# Tuning a nanobody against CutA

The target was CutA, a cation tolerance protein from the marine bacterium Thalassospira. The site on it combined a helical patch, an adjoining loop and a stretch of strands bearing aromatic and acidic side chains.

Target sequence: MVMAYVTVPDMDCARKIARSALGARLAACANILPSMTSVYEWNGEVEEASETVLLLKTEKQIFSKLQAHVLDIHPYDTPCVLEVPLGRINDGYAAWLHQQVS

Starting nanobody (VHH): QVQLVETGGGLVQPGGSLRLSCTASGYSMSYYIMNWVRQAPGKGLEWLSGIGRMGGIPYYVDSVKGRFTISRDNAKNTLYLQMNSLQPDDTAVYFCARISQGGPDHLTIYWGQGTQVTVSS

In silico complex, binder last:
């Protein structure tokens, strides 16, 4: 099992991507963290911006298709779509997740 | 130099159809989400539709759902808008737009010159 870590500009974008990925059966569920502060360098200056975090749970063999799907519709020029591998998972949740992406 | 050129506008009767084209030069369209936007006389900009880099599930505003279809041909560097069942309220200048967002606060929009669509009896 893996989780995709995706940063997006706002809640509307997170919802669009989440609904699209679930509708394509590429992710079992999405968690949206509505506000976080990004700190980054832009043209030699350190900047701060408000963003939204989208977490998508899926199976490891599906991740490449999920990543391609998100990259297709993501608004950023250089989107962040990272794989976070997961260790142990309670059996009931793992079985449920598998059924969502089968 | 990034350029977008819209074509295919014109005068059409209510109920008619038009197909707009937007040809990009100076960059590969395949790296960017593309959009159609219109501006009716005396009105603000209305963002109609967008499509993913590889043709991902397009979105539409409610006023054009079922009547308009966005598509792209990346090999030809061209974006399309098929407009069916046109009504007088669709009269506007139609623009294609490329949104470039290098970072959370660094958004640039590239516009074409627009093409006039007039729906009149």
């Amino acid at each position: 099992m893996v989780m995709a870590y995706v940063t997006v500009p706002d809640m509307d974008c997170a919802r669009k991507i989440a609904r699209s990925a679930l509708g394509a059966r590429l992710a079992a569920c999405a968690n949206i963290l509505p506000s976080m502060t990004s700190v980054y360098e832009w043209n030699g200056e350190v900047e701060e911006a408000s963003e939204t975090v989208l977490l998508l749970k899926t199976e490891k063999q599906i991740f490449s298709k999920l990543q391609a799907h998100v990259l297709d519709i993501h608004p950023y020029d250089t989107p962040c779509v990272l794989e976070v591998p997961l260790g142990r998972i309670n059996d009931g949740y793992a079985a449920w997740l598998h059924q969502q992406v089968s | 130099q990034v350029q977008l050129v819209e074509t295919g506008g014109g005068l059409v009767q209510p109920g008619g159809s038009l197909r707009l084209s937007c040809t990009a030069s100076g960059y590969s369209m395949s790296y960017y989400i593309m959009n159609w936007v219109r501006q009716a006389p005396g009105k603000g900009l209305e963002w109609l539709s967008g499509i993913g880099r590889m043709g991902g599930i397009p979105y539409y505003v409610d006023s054009v759902k079922g009547r308009f279809t966005i598509s792209r041909d990346n090999a030809k560097n061209t974006l399309y808008l098929q407009m069916n069942s046109l009504q007088p309220d669709d009269t506007a200048v139609y623009f294609c737009a490329r949104i470039s967002q290098g970072g959370p606060d660094h958004l640039t929009i590239y516009w074409g010159q627009g093409t006039q669509v007039t729906v009149s009896s």

Every structure and outcome here came from computation, and none was measured in a lab. Residues are numbered sequentially along each chain, without an antibody numbering scheme.

At the outset, the binder's CDR2 sat against target residues L71 to Y76, with I33 of CDR1 alongside. Its CDR3 reached from target Y76 and D77 across to Y40, W42 and E47 on the strands. Each candidate was made from the incumbent, the best design up to that point, and all swaps were in the binder.

1. Swapping H to Y at position 106 in CDR3 was predicted to weaken binding greatly. The histidine had rested on target W42 and hydrogen-bonded to both W42 and E47, whereas the tyrosine version could not be placed reliably. The longer ring probably could not reproduce that geometry.

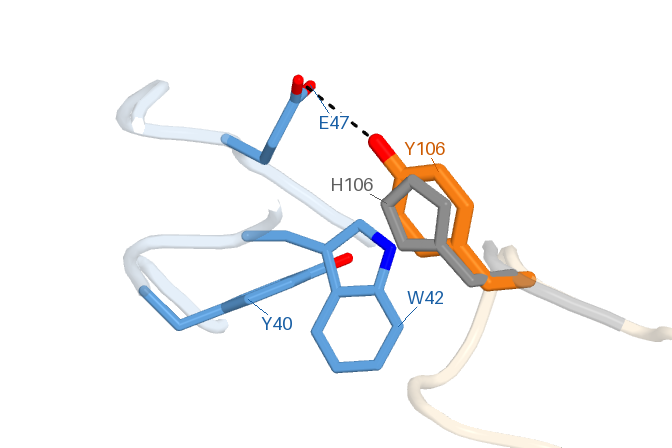
H to Y at position 106 near target Y40, W42 and E47, with the old side chain gray, the new one orange and target residues blue. These views use one predicted model apiece and draw its polar contacts as dashes; only those that persist from model to model count as bonds in the text.

2. This candidate combined R to K at position 53, I to T at 57, G to A at 102 and D to H at 105, and was predicted to be neutral. Binder K53 kept most of arginine's backbone bonds but missed target L71. Binder T57 bonded to target S20, A102 met target W42, and H105 bonded to the backbone of target E48. The new contacts brought no net gain, and the starting design stayed.

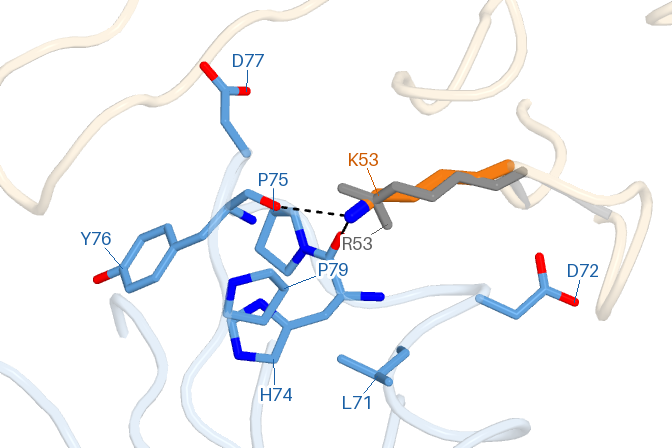
R to K at position 53, with target L71, D72, H74 and Y76.

3. With R to S at position 53, predicted affinity was far lower. This CDR2 arginine had hydrogen-bonded to the backbone of target L71, H74 and Y76, where a helix gives way to a loop. Serine was presumably too short to reach, and no dependable binding mode emerged.

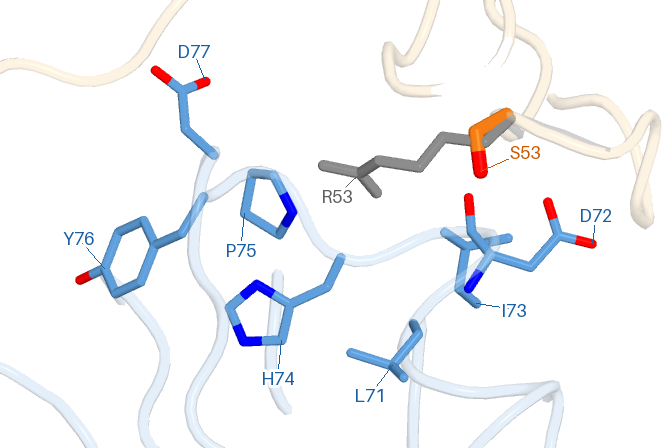
R to S at position 53, overlaid on the earlier pose beside target L71 to D77.

4. Swaps of R to T at position 53, Q to K at 101, G to F at 102 and H to M at 106 together scored far below the incumbent. The original residues had engaged the target's loop as well as its W42 and E47, and without them the placement was uncertain. Shortening residue 53 may have been enough, though the effects could not be separated.

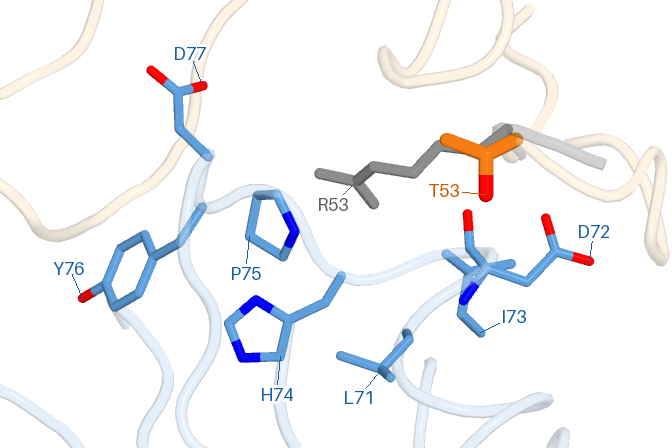
R to T at position 53, overlaid on the earlier pose beside target L71 to D77.

5. The predicted effect of G to D at position 55 in CDR2 was strongly negative. Glycine had only grazed target D72, yet the candidate had no convincing docked arrangement. Aspartate may have repelled that acid, or the loop may have needed glycine's flexibility.

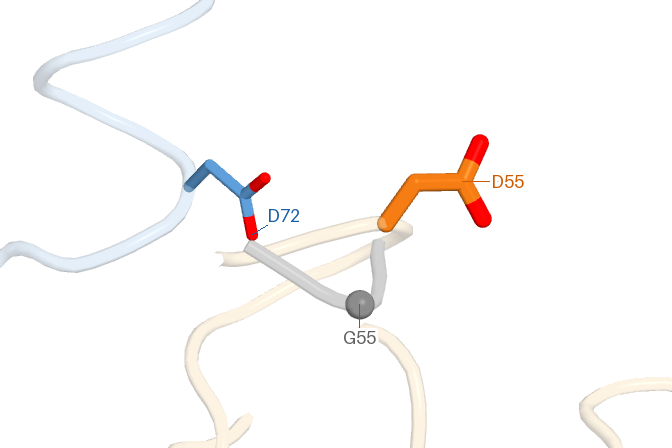
G to D at position 55, overlaid on the earlier pose near target D72.

6. Pairing Q to M at position 101 with D to R at 105, both in CDR3, was predicted to strengthen binding. Methionine kept the main-chain bond to target D77 and extended the packing from target Y76 to P9 and P75, a patch suited to a flexible, nonpolar side chain. Where aspartate had hardly made contact, arginine bonded to the backbone of target E48 and lay against A49. Binder P104 also gained contact with target Y76. Neither swap was tested alone, and both entered the new incumbent.

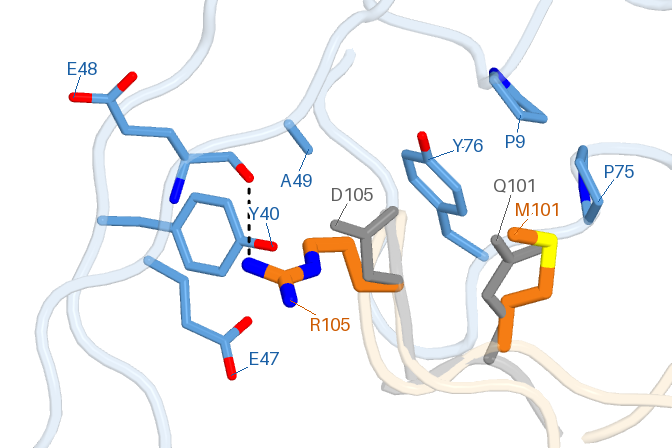
Q to M at position 101 and D to R at 105, with target P9, E48, A49, P75 and Y76.

7. A candidate carrying Y to R at position 32, R to N at 53, G to E at 102 and P to Y at 104 was predicted to be highly deleterious. No reliable complex was modelled. It gave up both the long side chain at 53 and a proline that had nestled against target Y40, A49, E51 and Y76, so several causes were plausible.

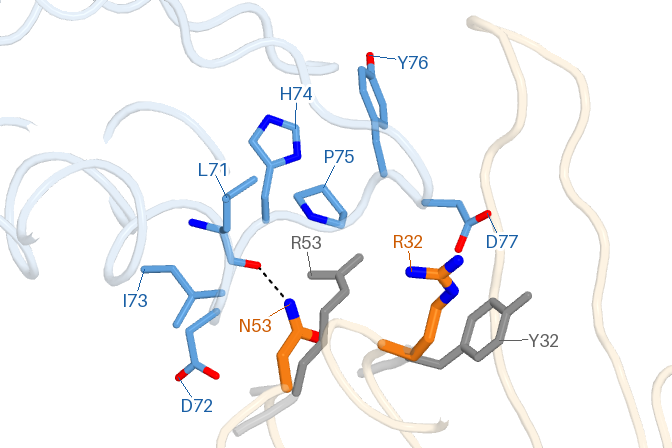
R to N at position 53 and Y to R at 32, with target L71 to D77.

8. On its own, R to W at position 53 scored far below the incumbent. Arginine's bonds to the target backbone gave way to an unresolved placement. Size alone apparently did not suffice: tryptophan is large but lacks a flexible, positively charged tip to offer backbone carbonyls.

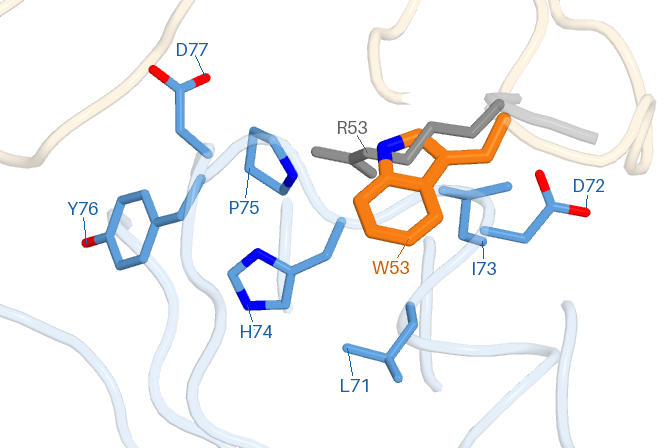
R to W at position 53, overlaid on the earlier pose beside target L71 to D77.

9. Changing G to E at position 102 left predicted affinity about the same. The glycine had sat at the fringe of target W42 and D77. Glutamate put a negative charge near D77, and binder H106 lost its hydrogen bond to target W42. The contacts did not explain why this was tolerated, and the swap was not kept.

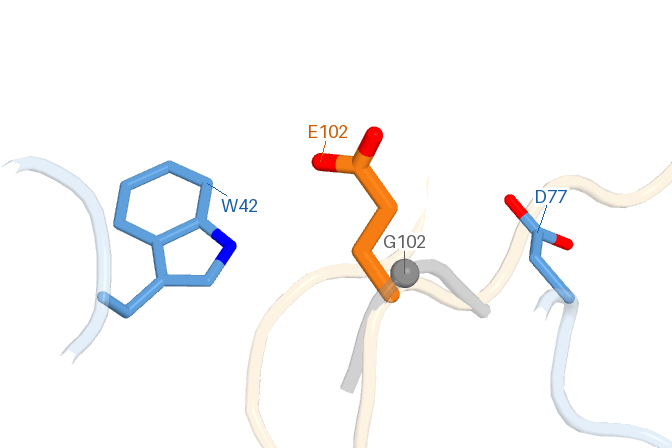
G to E at position 102, with target W42 and D77.

10. In CDR2, R to K at position 53, M to L at 54, G to L at 56 and I to T at 57 were jointly predicted to be beneficial. Lysine still bonded to the backbone of target H74 and Y76, though not L71, and binder L54 retained the main-chain bond to target D72. Binder L56 traded glycine's bond to that aspartate for packing against it. Threonine left isoleucine's contacts with target S20 and H69 to bond with D72 and touch I73. The gain may have reflected a better fit around D72, with no single swap isolated, and the whole set was carried forward.

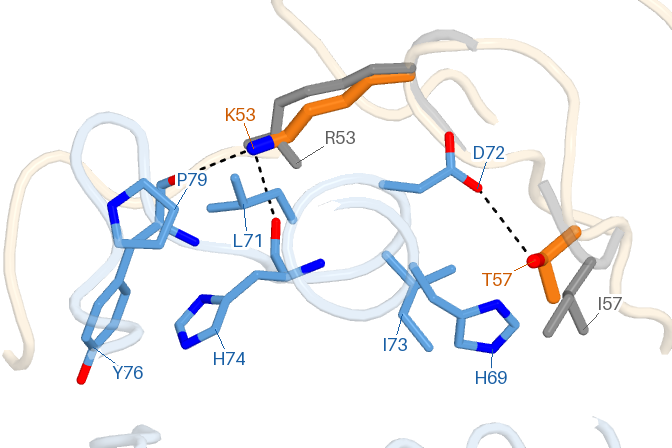
R to K at position 53 and I to T at 57, with target H69, D72, I73, H74 and Y76.

11. Predicted affinity was much lower after S to D at position 100 in CDR3. Serine had hydrogen-bonded to target D77, while aspartate set one acid beside another, making repulsion the likely cause. Binder M101 also lost a main-chain bond to target P75, and CDR2 shed some contact with target D72.

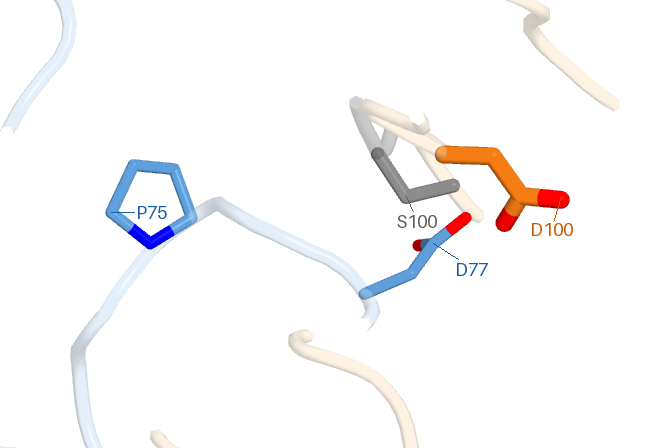
S to D at position 100, with target P75 and D77.

12. The swap of R to H at position 105 was predicted to weaken binding. Histidine still lay against target A49 but dropped the bond to the E48 backbone, and binder H106 no longer rested on target E47. Contacts gained elsewhere did not appear to make up for the shorter, mostly uncharged side chain.

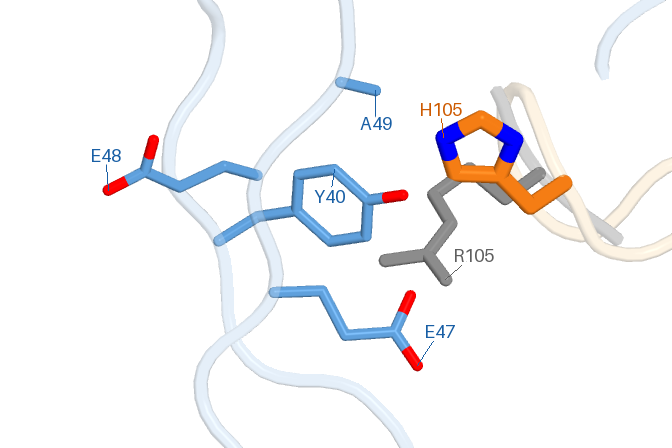
R to H at position 105, with target Y40, E47, E48 and A49.

13. For G to F at position 102 with H to R at 106, the predicted effect was negative. Phenylalanine leaned on target W42, and arginine formed a salt bridge with target E47 while also touching W42. These looked attractive, but histidine's hydrogen bond to W42 and its packing on E47 were gone, and may have been worth more. Either swap could have been responsible.

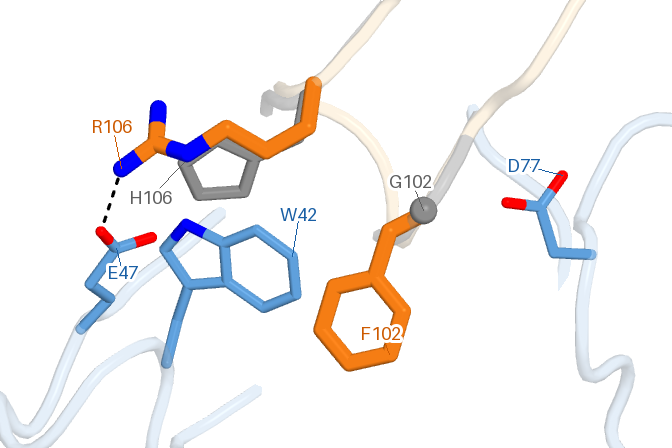
H to R at position 106 and G to F at 102, with target W42, E47 and D77.

14. Combining T to N at position 57, S to R at 100, G to Y at 102 and R to E at 105 scored far below the incumbent. Bonds to target D72, D77 and E48 had involved the replaced residues, and the candidate found no trustworthy position. Crowding at 100 or an acid at 105 facing the acidic strands might have contributed.

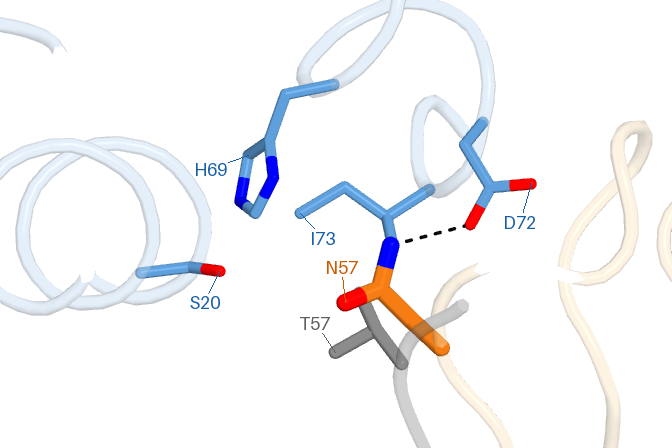
T to N at position 57, with target S20, H69, D72 and I73.

15. Together, S to K at position 100 and H to W at 106 were predicted to weaken binding severely. Lysine might in principle have paired with target D77, but the complex could not be modelled with confidence. Both swaps replaced compact hydrogen-bonding groups, facing target D77 and W42 respectively, with larger ones that perhaps did not fit.

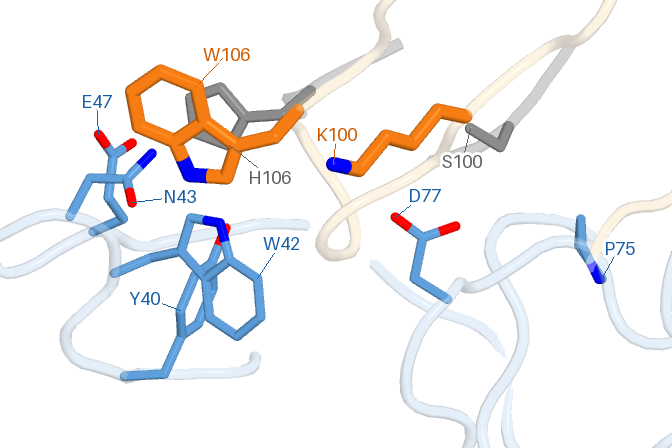
H to W at position 106 and S to K at 100, with target W42, E47, P75 and D77.

16. Going from R to N at position 105 was predicted to be deleterious. Asparagine preserved the bond to the backbone of target E48 and added one to Y40, but lost the packing on A49. Binder Y59 also slipped off target K16. Hydrogen bonding alone thus seemed insufficient at 105, suggesting a role for arginine's length or charge.

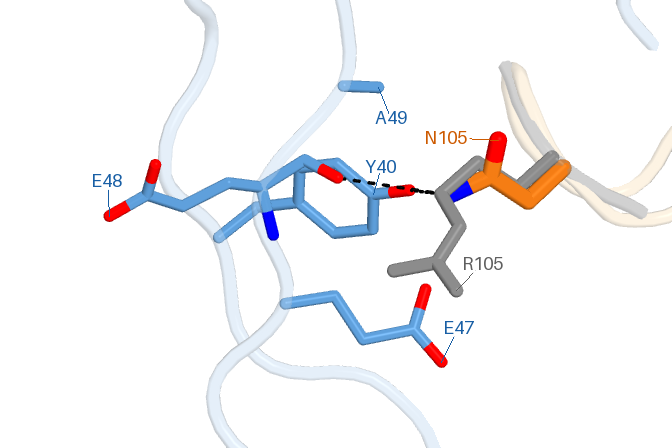
R to N at position 105, with target Y40, E47, E48 and A49.

17. With L to T at position 54, predicted affinity was higher. Leucine had held target D72 only through its main chain, whereas threonine added a side-chain hydrogen bond and packing, as suits a small hydroxyl beside a carboxylate. Binder K53 regained the backbone of target L71 and released Y76, while binder L56 and T57 gave up some contact with target D72. This candidate became the incumbent.

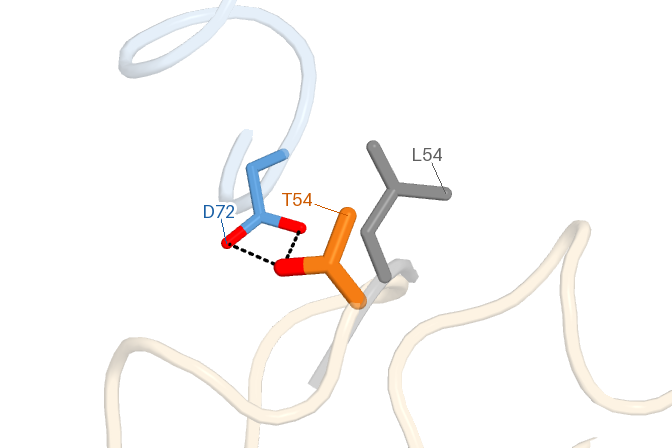
L to T at position 54, with target D72.

18. The candidate with T to K at position 57 scored far below the incumbent. Lysine kept the contact with target I73 and added H69, but binder T54 lost its packing on target D72, and binder M101 its main-chain bond to target P75. The long, charged side chain may have nudged the binder out of register, though these changes hardly explained so large a drop.

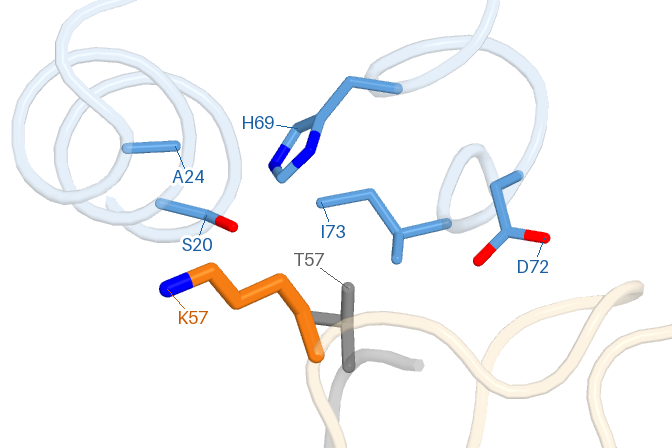
T to K at position 57, with target S20, H69, D72 and I73.

19. Swapping G to L at position 103 along with R to H at 105 had a strongly negative predicted effect. Leucine pressed against target Y40 and W42, where glycine had made little contact. Histidine stayed on target A49 but bonded to the backbone of S50 instead of E48, and binder H106 lost its packing on target E47. Histidine alone had cost less in an earlier incumbent, so bulk at 103 probably added to the penalty.

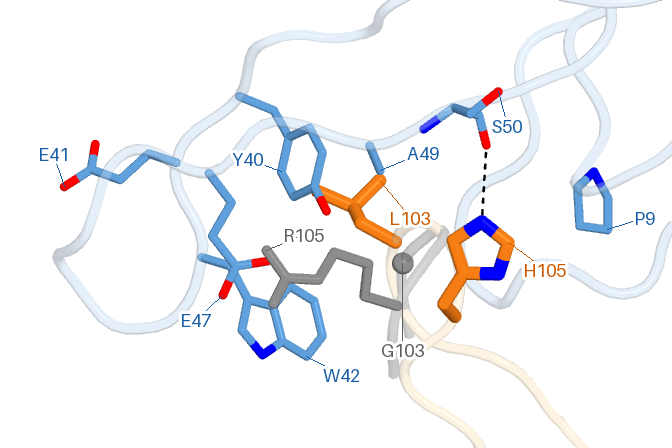
R to H at position 105 and G to L at 103, with target Y40, W42, E47, A49 and S50.

The best design overall was candidate 17, which scored far above the start and had a confidently predicted interface. It carried M101 and R105 from candidate 6, then K53, L56 and T57 from candidate 10, and its own T54.

Final sequence: QVQLVETGGGLVQPGGSLRLSCTASGYSMSYYIMNWVRQAPGKGLEWLSGIGKTGLTPYYVDSVKGRFTISRDNAKNTLYLQMNSLQPDDTAVYFCARISMGGPRHLTIYWGQGTQVTVSS

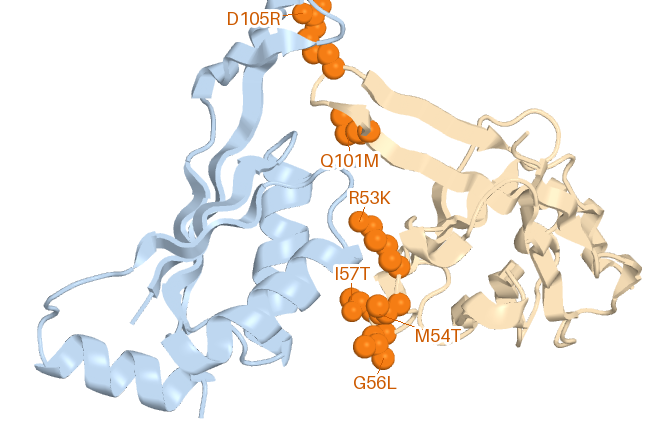
The whole final complex, with the target pale blue, the binder pale orange and the side chains that differ from the start as orange spheres.

On the helical side of the site, the predictions favored a CDR2 gathered around target D72. Binder position 53 called for a long, positive side chain, arginine or lysine, able to reach the target backbone. Threonine suited position 54, where it bonded to the target aspartate. Binder I33, T57 and Y59 covered target I73, with Y59 also meeting target K16 and S20, although positions 33 and 59 were never varied.

In CDR3, they favored a small hydrogen-bond donor at 100 for target D77 and, as a pair, methionine at 101 on target P9, P75 and Y76 with arginine at 105 along target E48 and A49. Proline at 104 lay between the target's strands and its Y76, and histidine remained the preferred residue at 106 for target W42 and E47.

The predictions argued against short or aromatic residues at 53, aspartate at 55 or 100, lysine at 57, shorter replacements for arginine at 105, larger rings at 106 and probably bulk at 103. Position 102 tolerated glutamate without benefit. Extra contacts were a poor guide in themselves, and the favored designs added them while preserving the hold on target D72, D77 and W42.